Mutating a minibinder against a Vibrionaceae pyridoxamine 5-phosphate oxidase

Target sequence, possibly one domain of the oxidase: MSQNLALLPPDEKQMIELDKQASYAVWQVKNGVAERGILLQQAQAQTEDSMREHFEHCVEKYSKIMGL

Starting binder, 94 residues: NNDKSAHVAPEDMAEIVSRIEGVKVKKLEKVIPNLALIDLDFGGLKIRLVVVKLKGVLSLAVVSKSREVGERLKKKIEDALERRNIDALITVTQ

The predicted pose of the binder on its target:
């Protein structure tokens, strides 16, 4: 396991994954591909409070960037 | 070792995956500087790649109705990136 990404702490990998998930979810809602409710559903699917808070923060961030 | 990854923008993945046998890139959308969406055909399915770059880390989601087809594409992308000395986190989702 040499390589840089395999050595990332599990929490950091999860933070990156949730940020990616949030960006795509906001894009889907902005473009009418998904209903706005998926943002709440995906946040509520997070079992850890810190990860849910991170996801919600990313959703807010991308909503501002993409004009949602 | 992210030297090569540091030079890869999300949208550059479209050219990289276009070289994979059986992949036909249908659309590239630069949504924002750190997010690109790539629509492609592979394995008889329409597949979307969600490509994000965050803090220098390239991360891809292979969005596929079939996990089996998505995992096959993931492996081919891993091989293509390895040949170019590019690291990425890749997941398969539905």
């Amino acid at each position: 396991m040499s390589q840089n990404l395999a050595l990332l702490p599990p929490d950091e990998k999860q933070m990156i994954e949730l940020d990616k998930q949030a960006s795509y979810a906001v894009w889907q809602v902005k473009n009418g591909v998904a209903e706005r409710g998926i943002l709440l559903q995906q946040a509520q699917a997070q079992t850890e409070d810190s990860m849910r808070e991170h996801f919600e923060h990313c959703v807010e961030k991308y909503s501002k960037i993409m004009g949602l | 070792n992210n030297d090569k990854s540091a030079h890869v923008a999300p949208e550059d993945m479209a050219e990289i995956v276009s070289r994979i046998e059986g992949v036909k890139v249908k659309k590239l959308e630069k949504v924002i500087p750190n997010l690109a969406l790539i629509d492609l055909d592979f394995g008889g399915l329409k597949i979307r790649l969600v490509v994000v770059k965050l803090k220098g880390v390239l991360s891809l989601a292979v969005v596929s109705k079939s996990r089996e087809v998505g995992e096959r594409l993931k492996k081919k992308i891993e091989d293509a990136l390895e040949r170019r000395n590019i690291d990425a986190l890749i997941t398969v989702t539905q």

The binder lays its strands across a mostly helical site. At one end, the target's Tyr24, Trp27, Tyr62, Ile65 and Met66 offer aromatic and nonpolar surface. Its Glu17, Asp19, Lys20 and Ser23 make a more polar middle, and its Leu5 and Ile16 supply another hydrophobic patch. All structures and binding effects here are computed, and none has been tested experimentally. Each mutant is built on the best design so far, and mutations always refer to the binder.

1. Leu35Asn and Ser59Asn replace a leucine resting on target Ser23 and a serine hydrogen-bonded to target Lys20. The predicted interface is far worse than that of the starting design. No reliable binding arrangement emerges, so there are no new contacts to read. Lost nonpolar surface at 35 or crowding at 59 could be responsible.

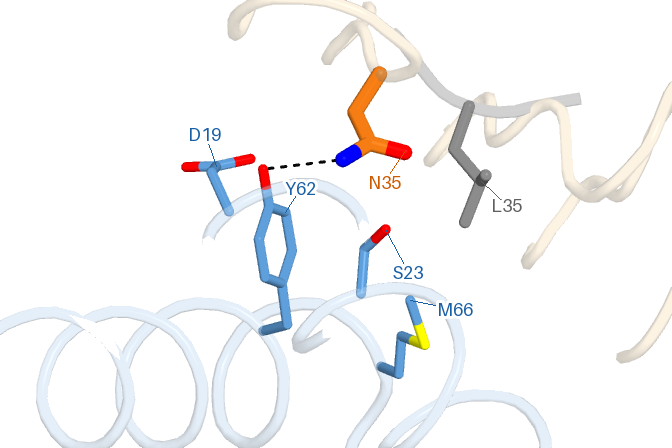
Leu35Asn, with the old side chain gray, the new one orange, and target Asp19, Ser23, Tyr62 and Met66 blue. Dashes in these pictures mark polar contacts in a single prediction; the text counts only contacts that most of the models share.

2. Val50Ile enlarges a residue touching target Tyr24, while Leu54Ala trims one touching target Ile16 and Asp19. With both introduced, predicted binding weakens. Ile50 still meets Tyr24, but Ala54 reaches only Asp19. The lost hydrophobic contact with Ile16 is a plausible cause, though neither mutation is tested alone.

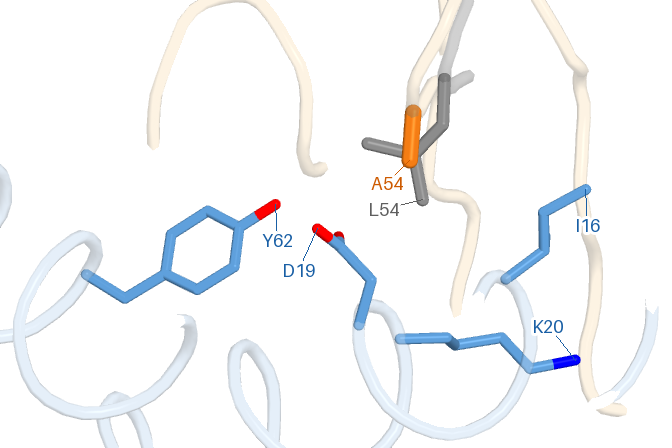
Leu54Ala beside target Ile16, Asp19, Lys20 and Tyr62.

3. Leu35Phe puts a ring at the position facing target Ser23, and Leu89Ser replaces a leucine lying against target Leu5 and Ile16. According to the model, binding decreases sharply, and the binder has no dependable placement. The ring may fit poorly, or serine may leave the hydrophobic patch uncovered.

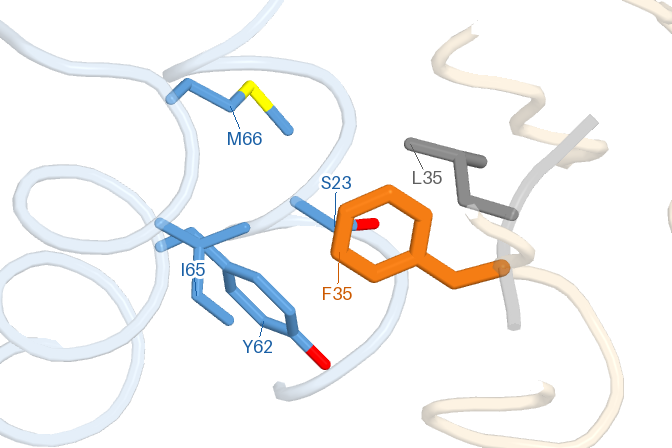
Leu35Phe with target Ser23, Tyr62, Ile65 and Met66.

4. Leu35Met changes the same second-strand neighbor of target Ser23, this time alone. The predicted outcome is an improvement, and Met35 is carried forward. Methionine touches Ser23 just as leucine does, so the contacts don't explain the gain. Its flexible, unbranched, nonpolar chain may simply settle more comfortably against the helix.

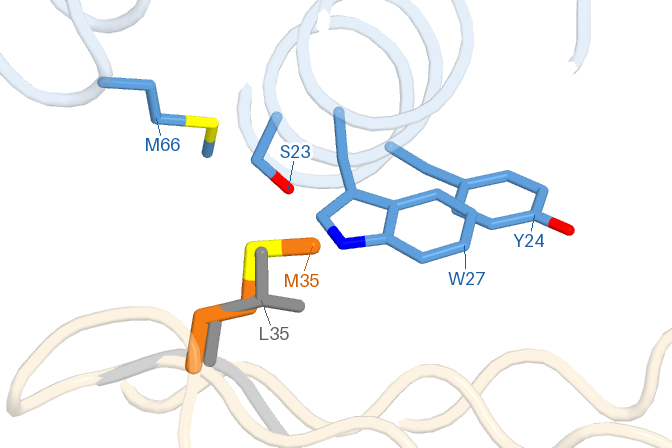
Leu35Met among target Ser23, Tyr24, Trp27 and Met66.

5. Ser59Phe swaps the fourth-strand hydroxyl that bonds to target Lys20 for an aromatic ring. Modeled binding is severely impaired, with no trustworthy geometry for the complex. Phenylalanine cannot make that hydrogen bond and is probably too bulky here.

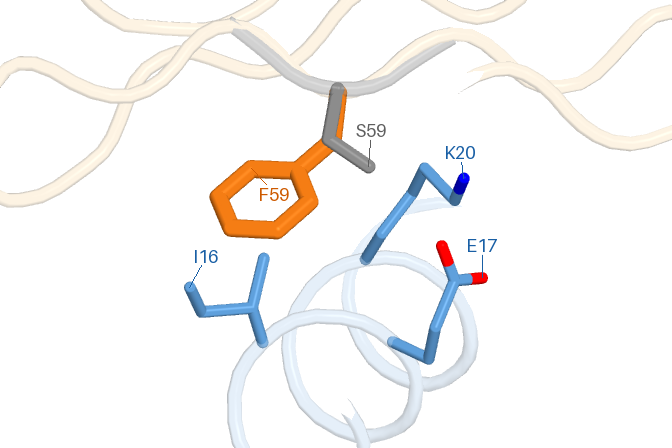
Ser59Phe laid onto the earlier design's pose, near target Ile16, Glu17 and Lys20.

6. Leu37Asn alters a leucine packed against target Tyr24 and Trp27, and Ala88Val enlarges a loop residue that only grazes target Leu5. This mutant is predicted to bind far worse than the best design so far and cannot be placed with confidence. A polar amide seems a poor substitute for leucine against aromatic rings, although Val88 may contribute.

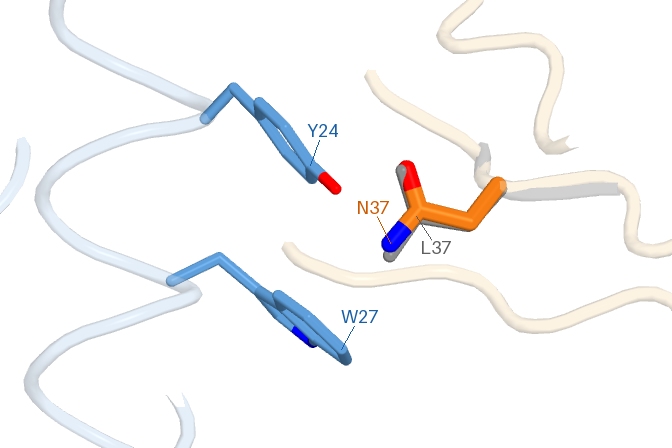
Leu37Asn superimposed on the earlier design's pose, with target Tyr24 and Trp27.

7. Val52Phe and Ala61Ser change residues on neighboring strands that both touch target Lys20. The computed interface is better, and both mutations are kept alongside Met35. Phe52 covers target Asp19 as well as Lys20, and Ser61 adds a hydrogen bond to the lysine. Elsewhere, binder Ser59 gains a bond to target Glu17 and binder Val63 meets target Tyr24, while binder Leu89 leaves target Ile16. Lysine has a hydrocarbon stem and a charged tip, so a ring and a hydroxyl plausibly suit it, but the credit belongs to the pair.

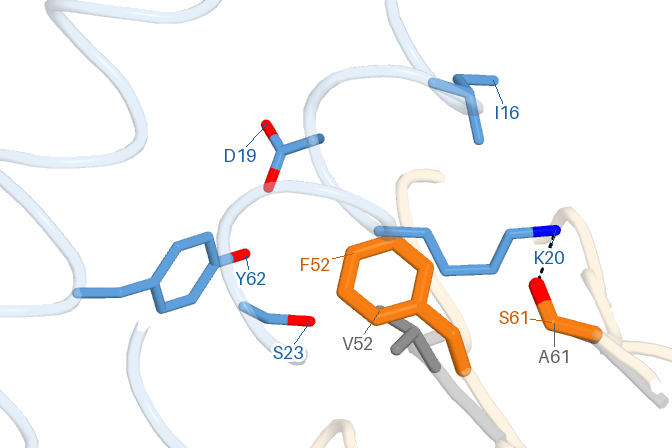
Val52Phe and Ala61Ser with target Ile16, Asp19, Lys20, Ser23 and Tyr62.

8. Val57Ile adds a carbon to a side chain touching target Ile16. When it is introduced, predicted binding is essentially unchanged, and valine stays. Ile57 also reaches target Leu5 and Leu8, but binder Leu54 loses Ile16, so the changes may cancel.

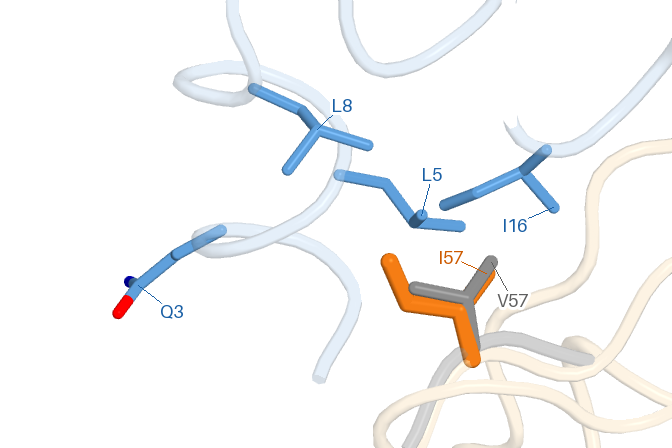
Val57Ile near target Gln3, Leu5, Leu8 and Ile16.

9. Asn2Asp changes a loop residue that brushes target Gln3, and Leu89Ile reshapes one contacting target Leu5 and Lys13. In the model, the pair leaves binding about the same, and neither is kept. Asp2 has no persistent partner, while Ile89 retains both contacts and adds target Glu17. The two isomers appear to do much the same job.

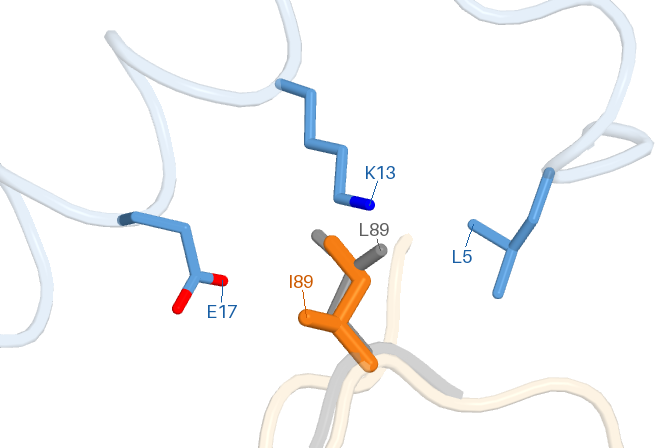
Leu89Ile beside target Leu5, Lys13 and Glu17.

10. Thr91His replaces a fifth-strand threonine that hydrogen-bonds to target Lys20. The expected result is no real change in binding, so threonine remains. His91 gives up the bond and lies against target Glu17. The loss may be affordable because Lys20 has other partners on the binder.

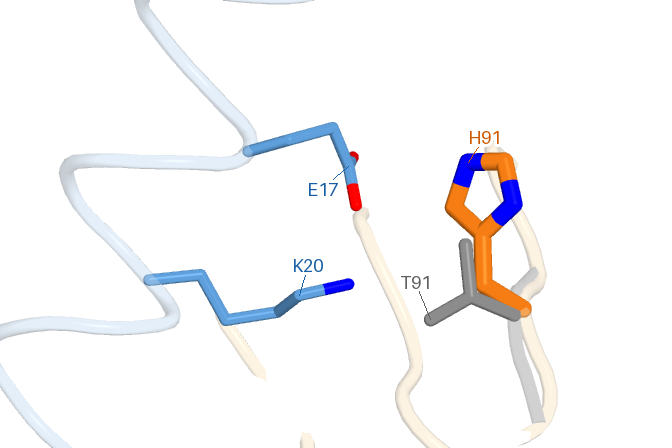
Thr91His with target Glu17 and Lys20.

11. Asn1Gly and Asp87His alter loop residues touching target Ser2 and Leu5, respectively. Modeled binding is practically unaltered, and both are dropped. Gly1 makes no lasting contact, and His87 still rests on Leu5. That suggests neither the Ser2 contact nor the negative charge at 87 matters much.

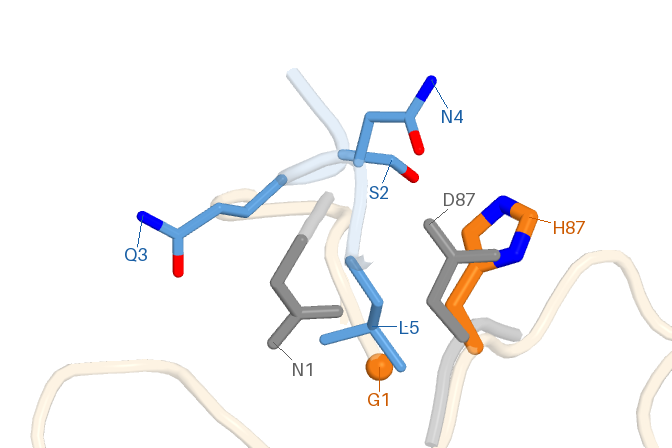
Asp87His and Asn1Gly near target Ser2, Gln3, Asn4 and Leu5.

12. Leu37Asn again replaces the leucine on target Tyr24 and Trp27, now with Phe52Tyr, which adds a hydroxyl to the ring over target Asp19 and Lys20. The prediction is much weaker binding than for the best design so far. Tyr52 keeps its contacts and adds a hydrogen bond to Asp19, but Asn37 scarcely reaches either aromatic. Binder Glu29 also loses its bond to Trp27, and binder Leu54 its contact with target Ile16. Asn37, shared with mutant 6, is the likelier culprit.

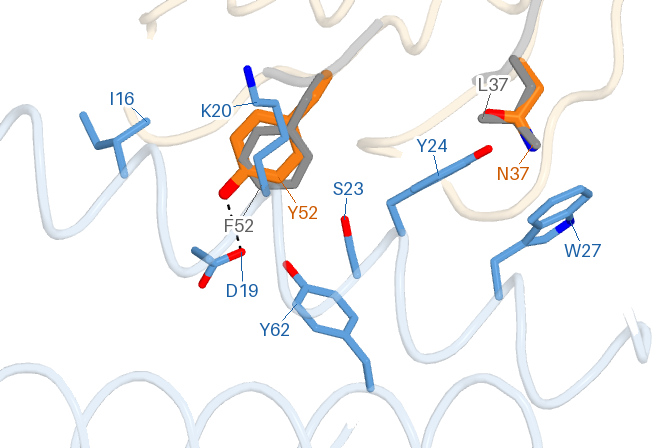
Phe52Tyr and Leu37Asn with target residues including Asp19, Lys20, Tyr24 and Trp27.

13. Leu37Glu, on its own, puts a carboxylate where leucine meets target Tyr24 and Trp27. The predicted interface is far worse, and no convincing complex forms. Burying a charge against these rings probably costs its hydration with little in return, which fits the asparagine results.

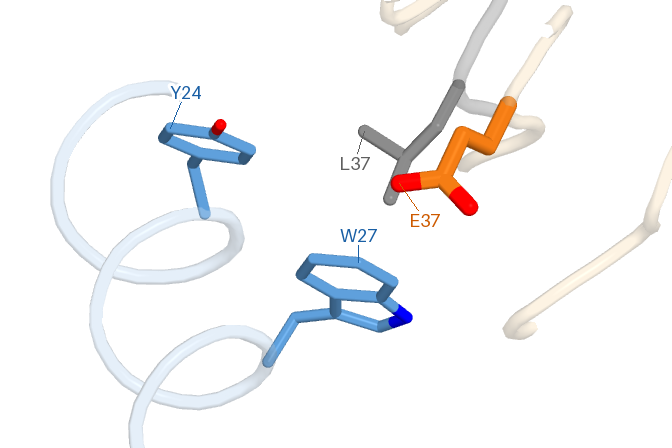
Leu37Glu next to target Tyr24 and Trp27.

14. Ile32Leu changes a contact with target Tyr62, Ile65 and Met66. Arg48Gln neutralizes a residue that hydrogen-bonds to target Tyr24 and leans on both it and Trp27. Together they leave predicted binding about level and are not adopted. Leu32 loses Ile65, while Gln48 preserves arginine's contacts, suggesting the charge is dispensable. Binder Met35 picks up Tyr24, and binder Glu29 loses its bond to Trp27.

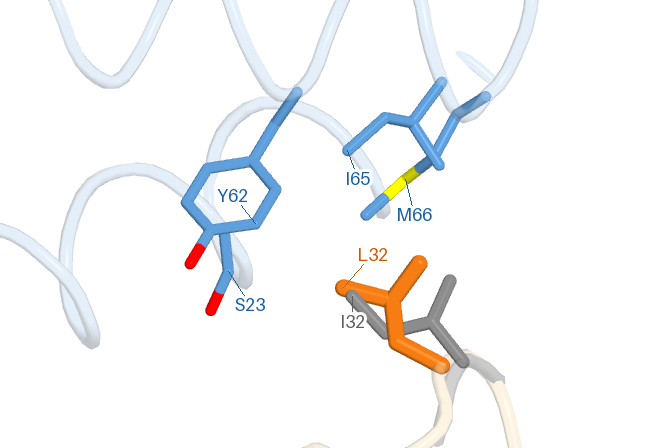
Ile32Leu among target Ser23, Tyr62, Ile65 and Met66.

15. Met35Asn replaces the methionine, which by now touches target Trp27 as well as Ser23, and Val57Trp enlarges the valine on target Ile16. According to the model, binding falls steeply. Asn35 hydrogen-bonds to Ser23 but leaves Trp27, while Trp57 spreads over target Gln3, Asn4, Leu5, Leu8 and Ile16. The binder also loses Glu29's bond to Trp27, Asp87's contact with Leu5 and Leu89's with target Lys13. Lost packing at 35, displacement of neighbors by tryptophan, or both could outweigh the new contacts.

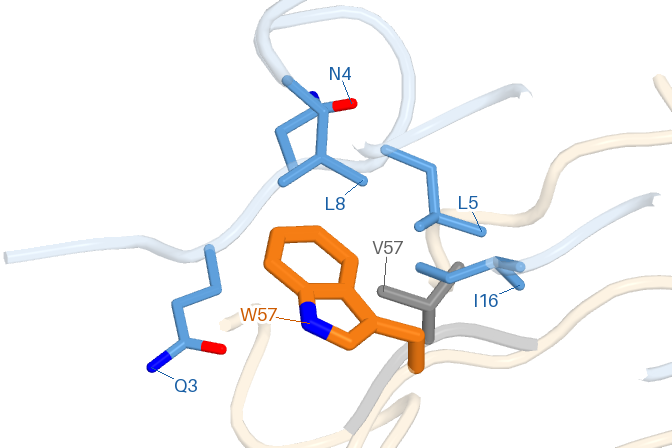
Val57Trp with target Gln3, Asn4, Leu5, Leu8 and Ile16.

16. Leu37Val shortens the side chain facing target Tyr24 and Trp27. The computed outcome is no appreciable change, and leucine stays. Val37 holds only Trp27, but binder Met35 now reaches Tyr24, perhaps compensating. Set against asparagine and glutamate, this suggests that being nonpolar matters more here than exact size.

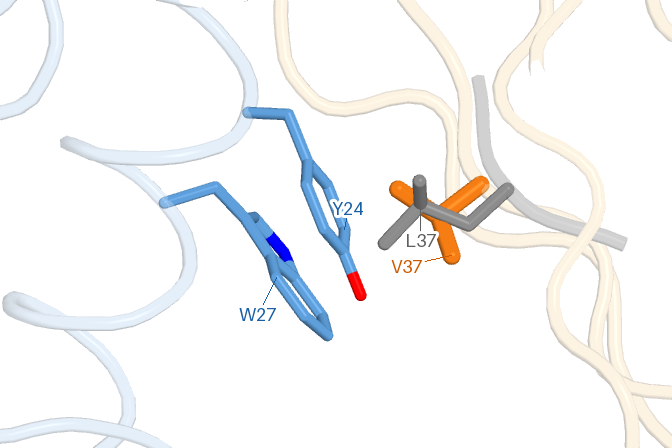
Leu37Val beside target Tyr24 and Trp27.

17. Asn1Thr changes the terminal residue touching target Ser2, and Thr91His again removes a hydroxyl bonded to target Lys20. Modeled binding is much the same, so neither is retained. Thr1 finds no stable contact, while His91 both touches and hydrogen-bonds to target Glu17, apparently an even trade.

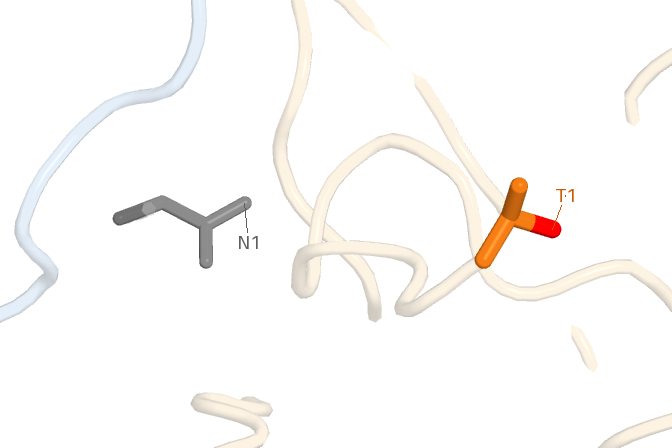
Asn1Thr, with the old binder laid onto the new pose and no target residue close enough to draw.

The best design overall is mutant 7, carrying Leu35Met, Val52Phe and Ala61Ser. Its interface is modeled with confidence, and it is predicted to bind far better than the start.

Final sequence: NNDKSAHVAPEDMAEIVSRIEGVKVKKLEKVIPNMALIDLDFGGLKIRLVVFKLKGVLSLSVVSKSREVGERLKKKIEDALERRNIDALITVTQ

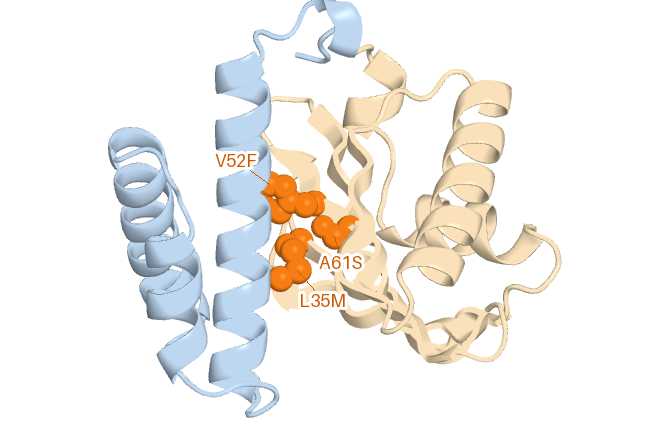
The final complex, with the target pale blue, the binder pale orange, and Leu35Met, Val52Phe and Ala61Ser as orange spheres.

So what does this target want? The predictions favor surrounding its Lys20 with both packing and hydrogen bonds: binder Phe52 paired with Ser61, plus Ser59 and the Leu60 backbone. Around the target's Ser23, Tyr24 and Trp27, they favor nonpolar side chains, with methionine at binder position 35 and leucine or valine at 37. Binder Val31 and Ile32 cover the adjoining surface around target Met66, while Leu54, Val57 and Leu89 provide aliphatic cover for the target's Leu5 and Ile16 patch. Binder positions 1, 2, 32, 48, 87 and 91 tolerate the substitutions tried.

The predictions argue most clearly against a polar or charged residue at 37 and a large ring at 59. Asparagine or phenylalanine at 35, asparagine at 59, alanine at 54, tryptophan at 57 and serine at 89 also look risky, though each appears only alongside another mutation.